Interviewer: The target is an AraC-type DNA-binding protein from Paenibacillus, possibly just one domain of it: MLMTLMRETGLLQEESASVPGGNVPESPAMLRAKKYLDHHYKDRITLDTLQDISGISKFHLIRMFTETYHLAPHAYQNLLRINYAKEQLLQGKTSADVAAESGFYDQSHFTRAFAGCVGTTPLRYAKAASS

The starting design is a 93-residue minibinder: SELLEYLREVLMIDFLIEILSDADDAHRKKGLSPEEVLRRLREDAAKNSGDEYGRRAAALFSNKEAFRRFVEKFADKFTPEERAFLEKIIEAI

Folding the sequences together gives this model.
Amino acid sequence: MLMTLMRETGLLQEESASVPGGNVPESPAMLRAKKYLDHHYKDRITLDTLQDISGISKFHLIRMFTETYHLAPHAYQNLLRINYAKEQLLQGKTSADVAAESGFYDQSHFTRAFAGCVGTTPLRYAKAASS
Amino acid sequence: SELLEYLREVLMIDFLIEILSDADDAHRKKGLSPEEVLRRLREDAAKNSGDEYGRRAAALFSNKEAFRRFVEKFADKFTPEERAFLEKIIEAI
């Protein structure tokens, strides 16, 4: 949702490489949380786990992560899942298989998240790529 | 600008959704009652009342009607199990 909105409004272009929330430096705690998400995004990841990894309480973790990366932790996880899904759809896998393999709890949720992030449905994305 | 205010609101909504999804995880992991989860949500928000995120969370957790409208408006951001538990939290307000 946020990335699609920023793309459509041109905000990214006006701020060059900047995003809403400014340029908060990446702390070691935030980097640990981000790296864990980068490597485990297909799994269910709880804030308890991210709290343990970062050493920061849940409210503070979400706030700092959002200010640093401009996405809440699970929104960032979904972005990683969608990027993986784009790759799998280009290889010809069905939307149902891709939703499950990406870690989404059902195909309906996957379709809405994909469309919100990419700007088109998984089916239309796959068909356009095969043209 | 109006655009920046809108984007700030999107980030706030994402924050609130994250907190509420975590509340369901706490219930399922630790067997916490809706009343205990609500108490913890309010306590955590109060500890962070120095910033807008904590104040918005506190306002949401103290207003049954607003909380219900929030869950309904963003129902597609929650699993069916999460929605069912959030309704129990709302009833505890």

How does it sit?

Designer: Every structure and outcome here is computed, not measured. The binder's first helix supplies most of the interface. Its Y6, L7, V10 and L11 gather around target L2 and L5, while F15 and I19 cover target F59 and I62. Binder E18 hydrogen-bonds to target H74, and D22 and D25 form salt bridges with target K58 and R44. Beyond that helix, binder N48 and A57 meet target F59, and D51 and Y53 meet target R63.

Interviewer: Take that as the parent, meaning the best design so far. What do the binder substitutions E9D and E18D do to affinity?

Designer: Nothing meaningful, by prediction, so the parent stays. Position 9 makes no lasting target contact either way. The shorter D18 trades target P73 for A72 but keeps I62 and the hydrogen bonds to H74, which may explain the tolerance.

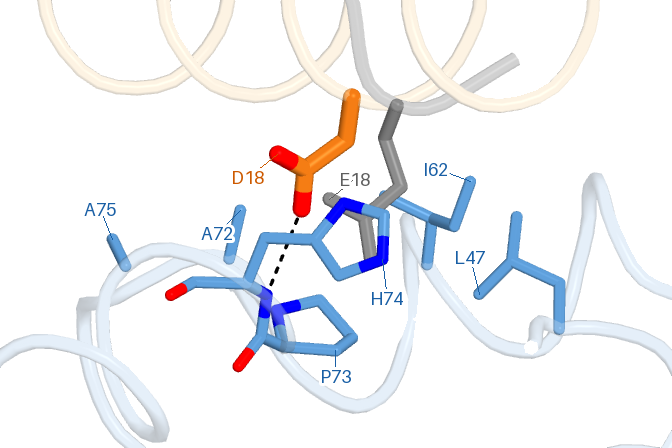
E18D near target I62, A72, P73 and H74, with the old side chain gray, the new one orange and target residues blue. Dashes in these pictures mark polar contacts in a single prediction; only those that persist from model to model count as bonds in the text.

Interviewer: Is A26E bad news for binding?

Designer: No, it's very good news in the prediction, and this design becomes the parent. Alanine had no stable contact, whereas glutamate reaches target K58 for a salt bridge, and binder K30 no longer crowds that lysine with positive charge. Those gains apparently outweigh E26's proximity to the negative target D48.

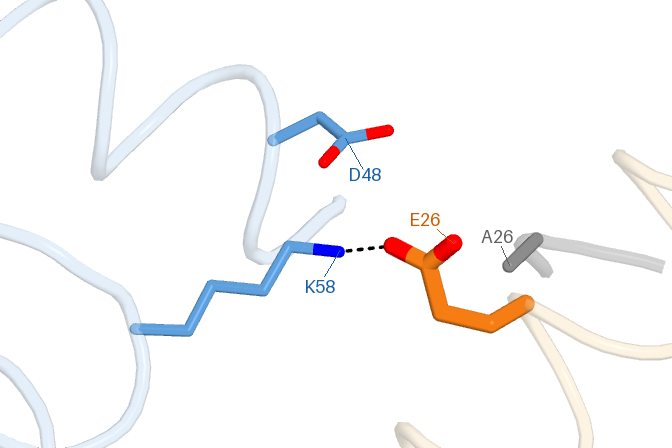
A26E with target D48 and K58.

Interviewer: Is V10L with L11M a neutral change?

Designer: No, it's predicted to be highly detrimental. Both positions lose target L2, M11 lies against target R63 and T66, and the binder shifts, breaking D22's salt bridge to target K58. Losing the hydrophobic contact with L2 may matter, but I can't separate the substitutions.

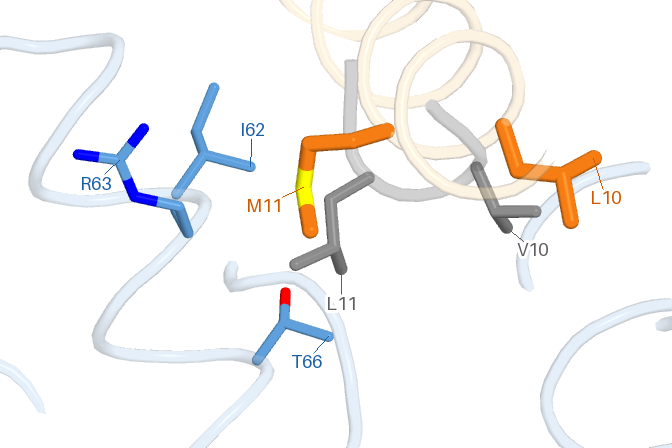
V10L and L11M near target I62, R63 and T66, with the old binder overlaid on the new pose.

Interviewer: If the parent acquires N48L and Y53Q, which way would binding move?

Designer: Far downward, the prediction says. L48 still meets target F59 but cannot make asparagine's hydrogen bond to target H60. Q53 stays by target R63, without an aromatic face to offer it. Binder F15 and I19 also lose contact with target R63 and I62 respectively, suggesting a looser central fit.

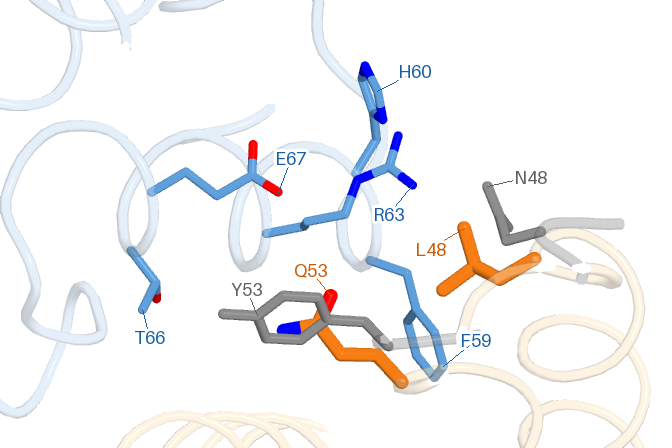
N48L and Y53Q among target F59, H60, R63, T66 and E67.

Interviewer: Is the design with L11M and E18D stronger or weaker than the parent?

Designer: Stronger, as modelled, and both carry forward. M11 swaps target L2 for P20 while keeping T66 and H70. D18 gives up target P73 and the hydrogen bond to H74's side chain, but holds the one to its backbone. Flexible methionine may fit better here, though neither substitution appears alone, so the credit belongs to the pair.

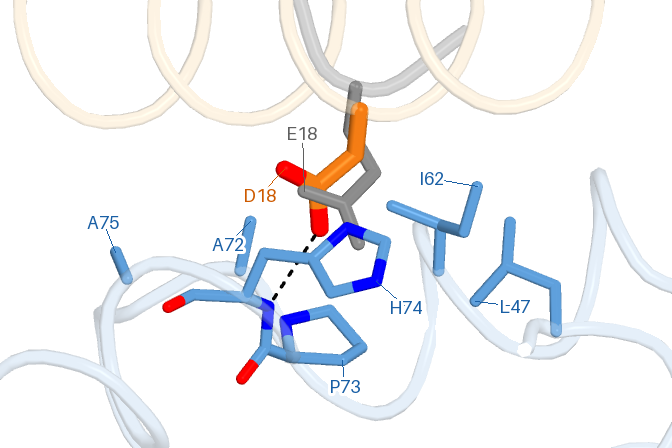
E18D beside target I62, A72, P73 and H74.

Interviewer: Does F15V leave affinity intact?

Designer: No, predicted affinity drops sharply. Phenylalanine spans target F59, I62 and R63, while valine reaches only I62. Binder D18 and D22 lose contacts too. I infer that the large ring fills this hydrophobic patch and steadies its neighbours.

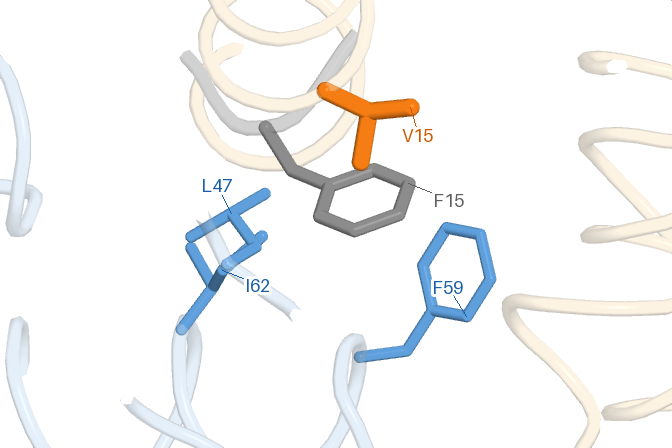
F15V near target L47, F59 and I62, with the old binder overlaid on the new pose.

Interviewer: What do V10L and Y53D do to affinity?

Designer: They lower it greatly in the prediction. The binder sits differently, with position 10 leaving target L2 and only grazing A72. Tyrosine 53 lay across target R63, T66 and E67, hydrogen-bonding to the last. Aspartate instead meets target F59 and forms a salt bridge with R63, which seems poor compensation, though either substitution could be responsible.

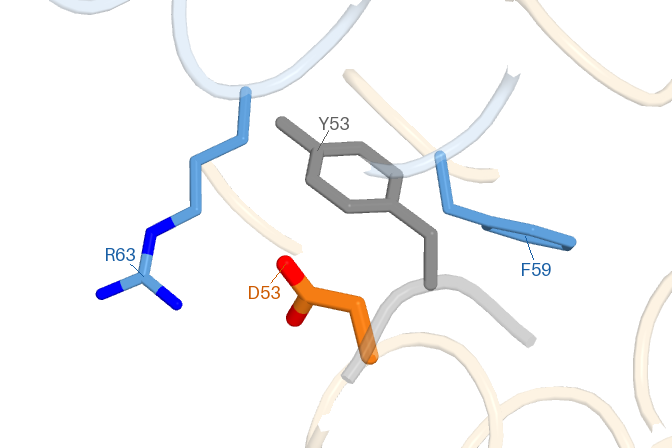
Y53D with target F59 and R63, with the old binder overlaid on the new pose.

Interviewer: Are F15Y and I19P bad news for binding?

Designer: Yes, very bad news, as computed. The binder adopts another pose. Y15 keeps target F59 and I62 but loses R63, and P19 abandons isoleucine's contacts with F59 and I62. Proline lacks the backbone hydrogen a helix needs, so it is a plausible culprit, but tyrosine isn't cleared.

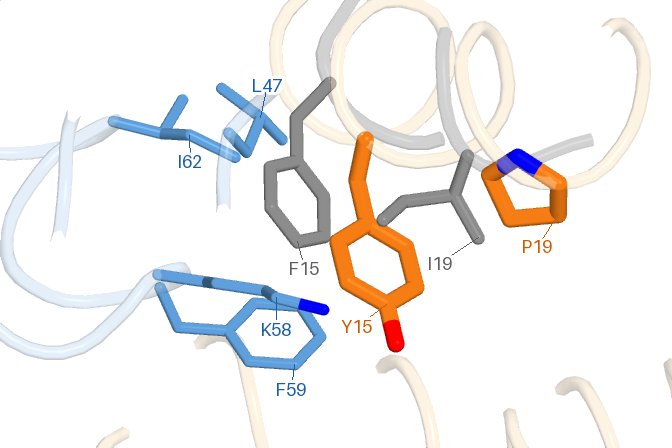
F15Y and I19P near target K58, F59 and I62, with the old binder overlaid on the new pose.

Interviewer: Is D14V with R68E neutral?

Designer: No, it's expected to be severely detrimental, and the binder has no reliable placement. D14 only brushed target L71, A72 and A75, and binder R68 made no consistent contact, so the contacts don't explain it.

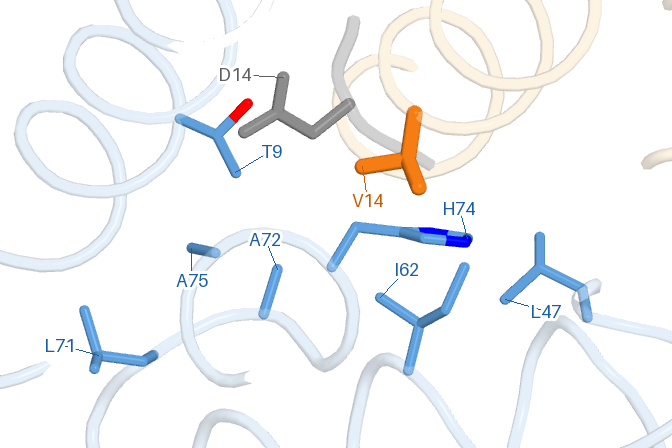
D14V near target L71, A72 and A75.

Interviewer: Suppose the parent acquires M12L and N48H. Where would binding go?

Designer: Downward, by prediction. Position 12 stays clear of the target, and H48 meets target F59 as asparagine did. Yet the binder shifts and its Y6 loses target L5. The substituted positions reveal no obvious cause.

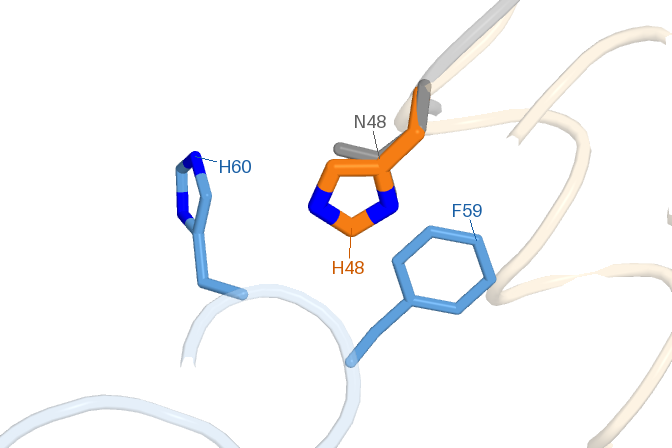
N48H with target F59 and H60.

Interviewer: Is the M11T and D14L design stronger or weaker?

Designer: Much weaker, as predicted, with no trustworthy pose. Short, branched threonine probably can't match methionine's reach to target P20, T66 and H70. This is also another large loss involving a hydrophobic replacement for D14, although again with a partner substitution.

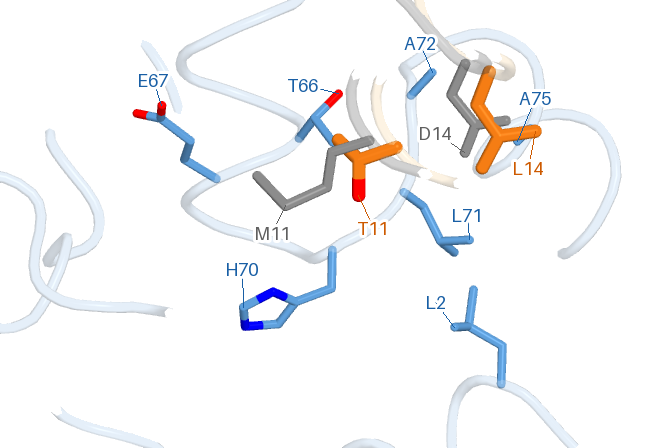
M11T and D14L near target L2, T66, H70, L71 and A72.

Interviewer: Do E26S and N48S leave affinity intact?

Designer: No, computed affinity falls steeply. S26 forfeits the salt bridge to target K58 and merely skims Y105. S48 keeps target F59 and hydrogen-bonds to its backbone and to S57, but the binder shifts, and M11, F15 and D18 shed contacts. Given A26E's effect, I suspect the missing charge.

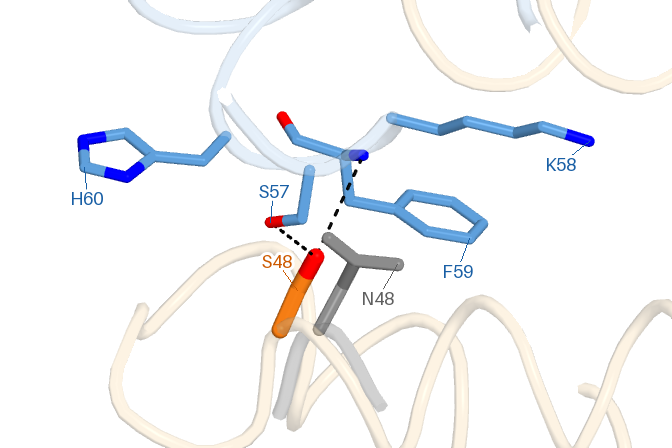
N48S among target S57, K58, F59 and H60, with the old binder overlaid on the new pose.

Interviewer: What does N48H alone do to affinity?

Designer: Predicted affinity holds steady, and the parent stays. Histidine preserves the contact with target F59, though binder Y53 loses target T66. That points to M12L, or the combination, as the source of the earlier paired loss.

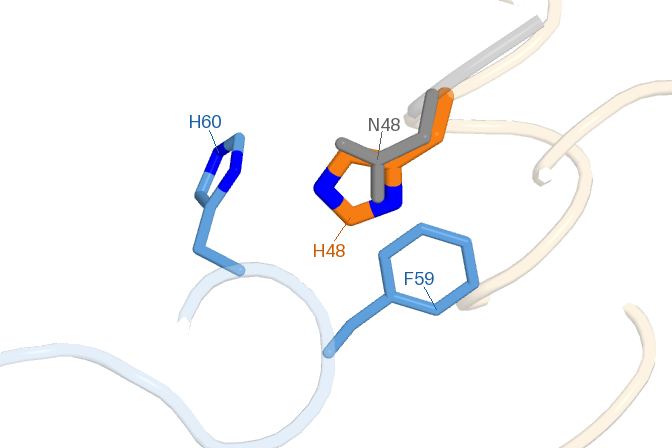
N48H beside target F59 and H60.

Interviewer: Are D25Q and K29Q bad news for binding?

Designer: No, they're predicted good news, and this design is the new parent. Salt bridges from D25 to target R44 and from K29 to target D48 disappear, but so does D25's repulsion with D48. Q25 lightly touches target R44, I45, T46 and H74, and Q29 rests against R44. Elsewhere, binder M11 leaves target T66 and H70 for L2, I13 meets target M1, and D14 hydrogen-bonds to L2's backbone. Neutral side chains may let the helix settle better against this surface of mixed charge.

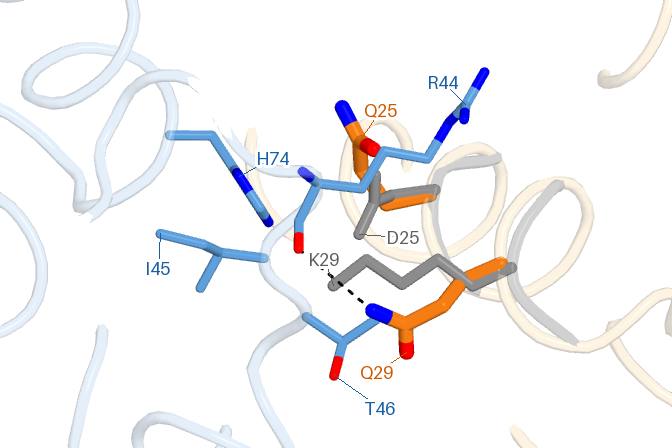
D25Q and K29Q near target R44, I45, T46 and H74, with the old binder overlaid on the new pose.

Interviewer: Is F15V with D44V neutral?

Designer: No, it's modelled as strongly detrimental, with no dependable pose. The ring that covered target F59, I62 and R63 is gone, as is the acid that touched F59 and paired with target K58. F15V was costly alone, so D44V's share is unknown.

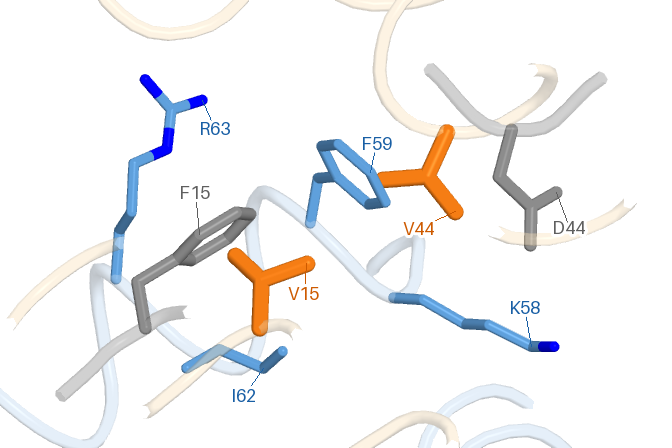
F15V and D44V near target K58, F59, I62 and R63, with the variant overlaid on the earlier design's pose.

Interviewer: If this parent acquires N48H, which way would binding move?

Designer: Sharply downward, by prediction, although the previous parent tolerated it. H48 still meets target F59, so the local contact offers no explanation. Farther away, binder L4 loses target V19, D14's hydrogen bond moves from target L2 to A72, and D18 loses its bond to target A75. Tolerance seems to depend on how the whole binder sits.

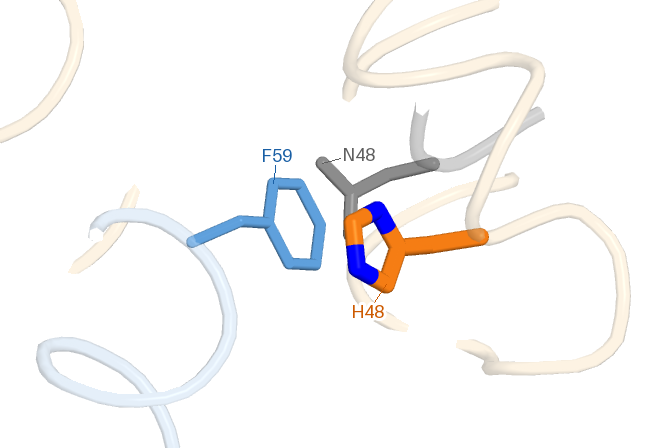
N48H with target F59.

Interviewer: Is the design with R8E and Q25D stronger or weaker?

Designer: Far weaker, as computed. Arginine lay against target P20, which glutamate hardly reaches. D25 regains its salt bridge with target R44, but binder V10 and I13 lose target M1, and D14 loses its bond to target L2. Either substitution might loosen that end of the interface.

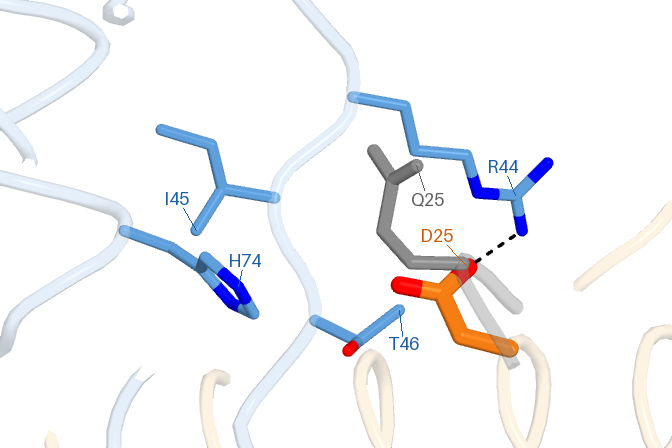
Q25D near target R44, I45, T46 and H74.

Interviewer: Do S21T and Q25D leave affinity intact?

Designer: No, predicted affinity drops heavily. T21 loses serine's faint contact with target H74, and D25 again pairs with target R44. Binder L7, V10 and M11 lose target L5, M1 and L2 respectively. Both designs restoring D25 weaken contact with the target's N-terminus, which implicates aspartate without isolating it.

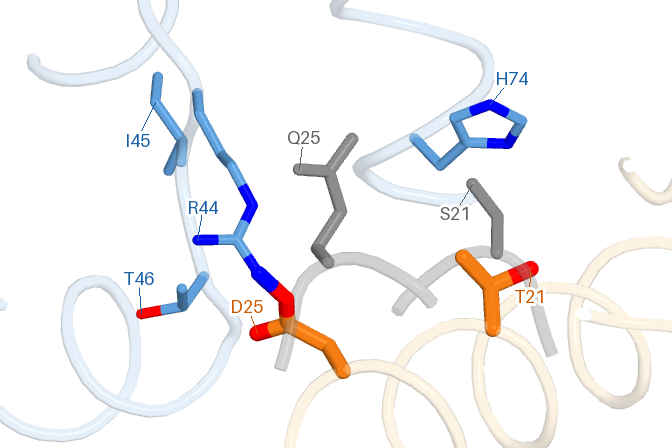
S21T and Q25D near target R44, I45, T46 and H74.

Interviewer: Which design is best overall?

Designer: The one carrying L11M, E18D, D25Q, A26E and K29Q. It is predicted to bind far better than the start, with a confidently modelled interface: SELLEYLREVMMIDFLIDILSDADQEHRQKGLSPEEVLRRLREDAAKNSGDEYGRRAAALFSNKEAFRRFVEKFADKFTPEERAFLEKIIEAI

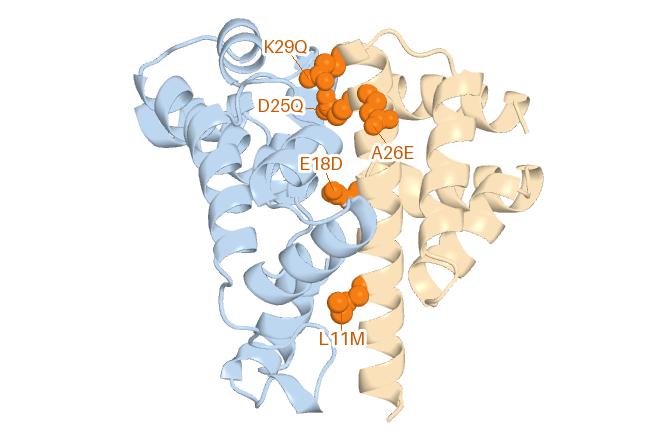
The final complex, with the target pale blue, the binder pale orange and side chains that differ from the start as orange spheres.

Interviewer: What does this target want from a binder?

Designer: The predictions favor a hydrophobic centre, with binder F15 and I19 over target F59 and I62, and Y53 against target R63. They favor an acid at binder position 26 for target K58, the only gain traced to a single substitution. Supported as pairs are methionine at 11 with aspartate at 18, which bonds to the backbone of target H74 and A75, and neutral glutamines at 25 and 29 near target R44. Binder V10, M11, I13 and D14 hold the target's N-terminal M1 and L2, and asparagine is the safest choice at binder position 48.

They argue against shrinking F15 and, less directly, against proline at 19, leucine at 10, hydrophobic residues at 14 and replacing Y53. Aspartate at 25 also looks best avoided, since its salt bridge repeatedly comes with lost contacts at the other end of the helix.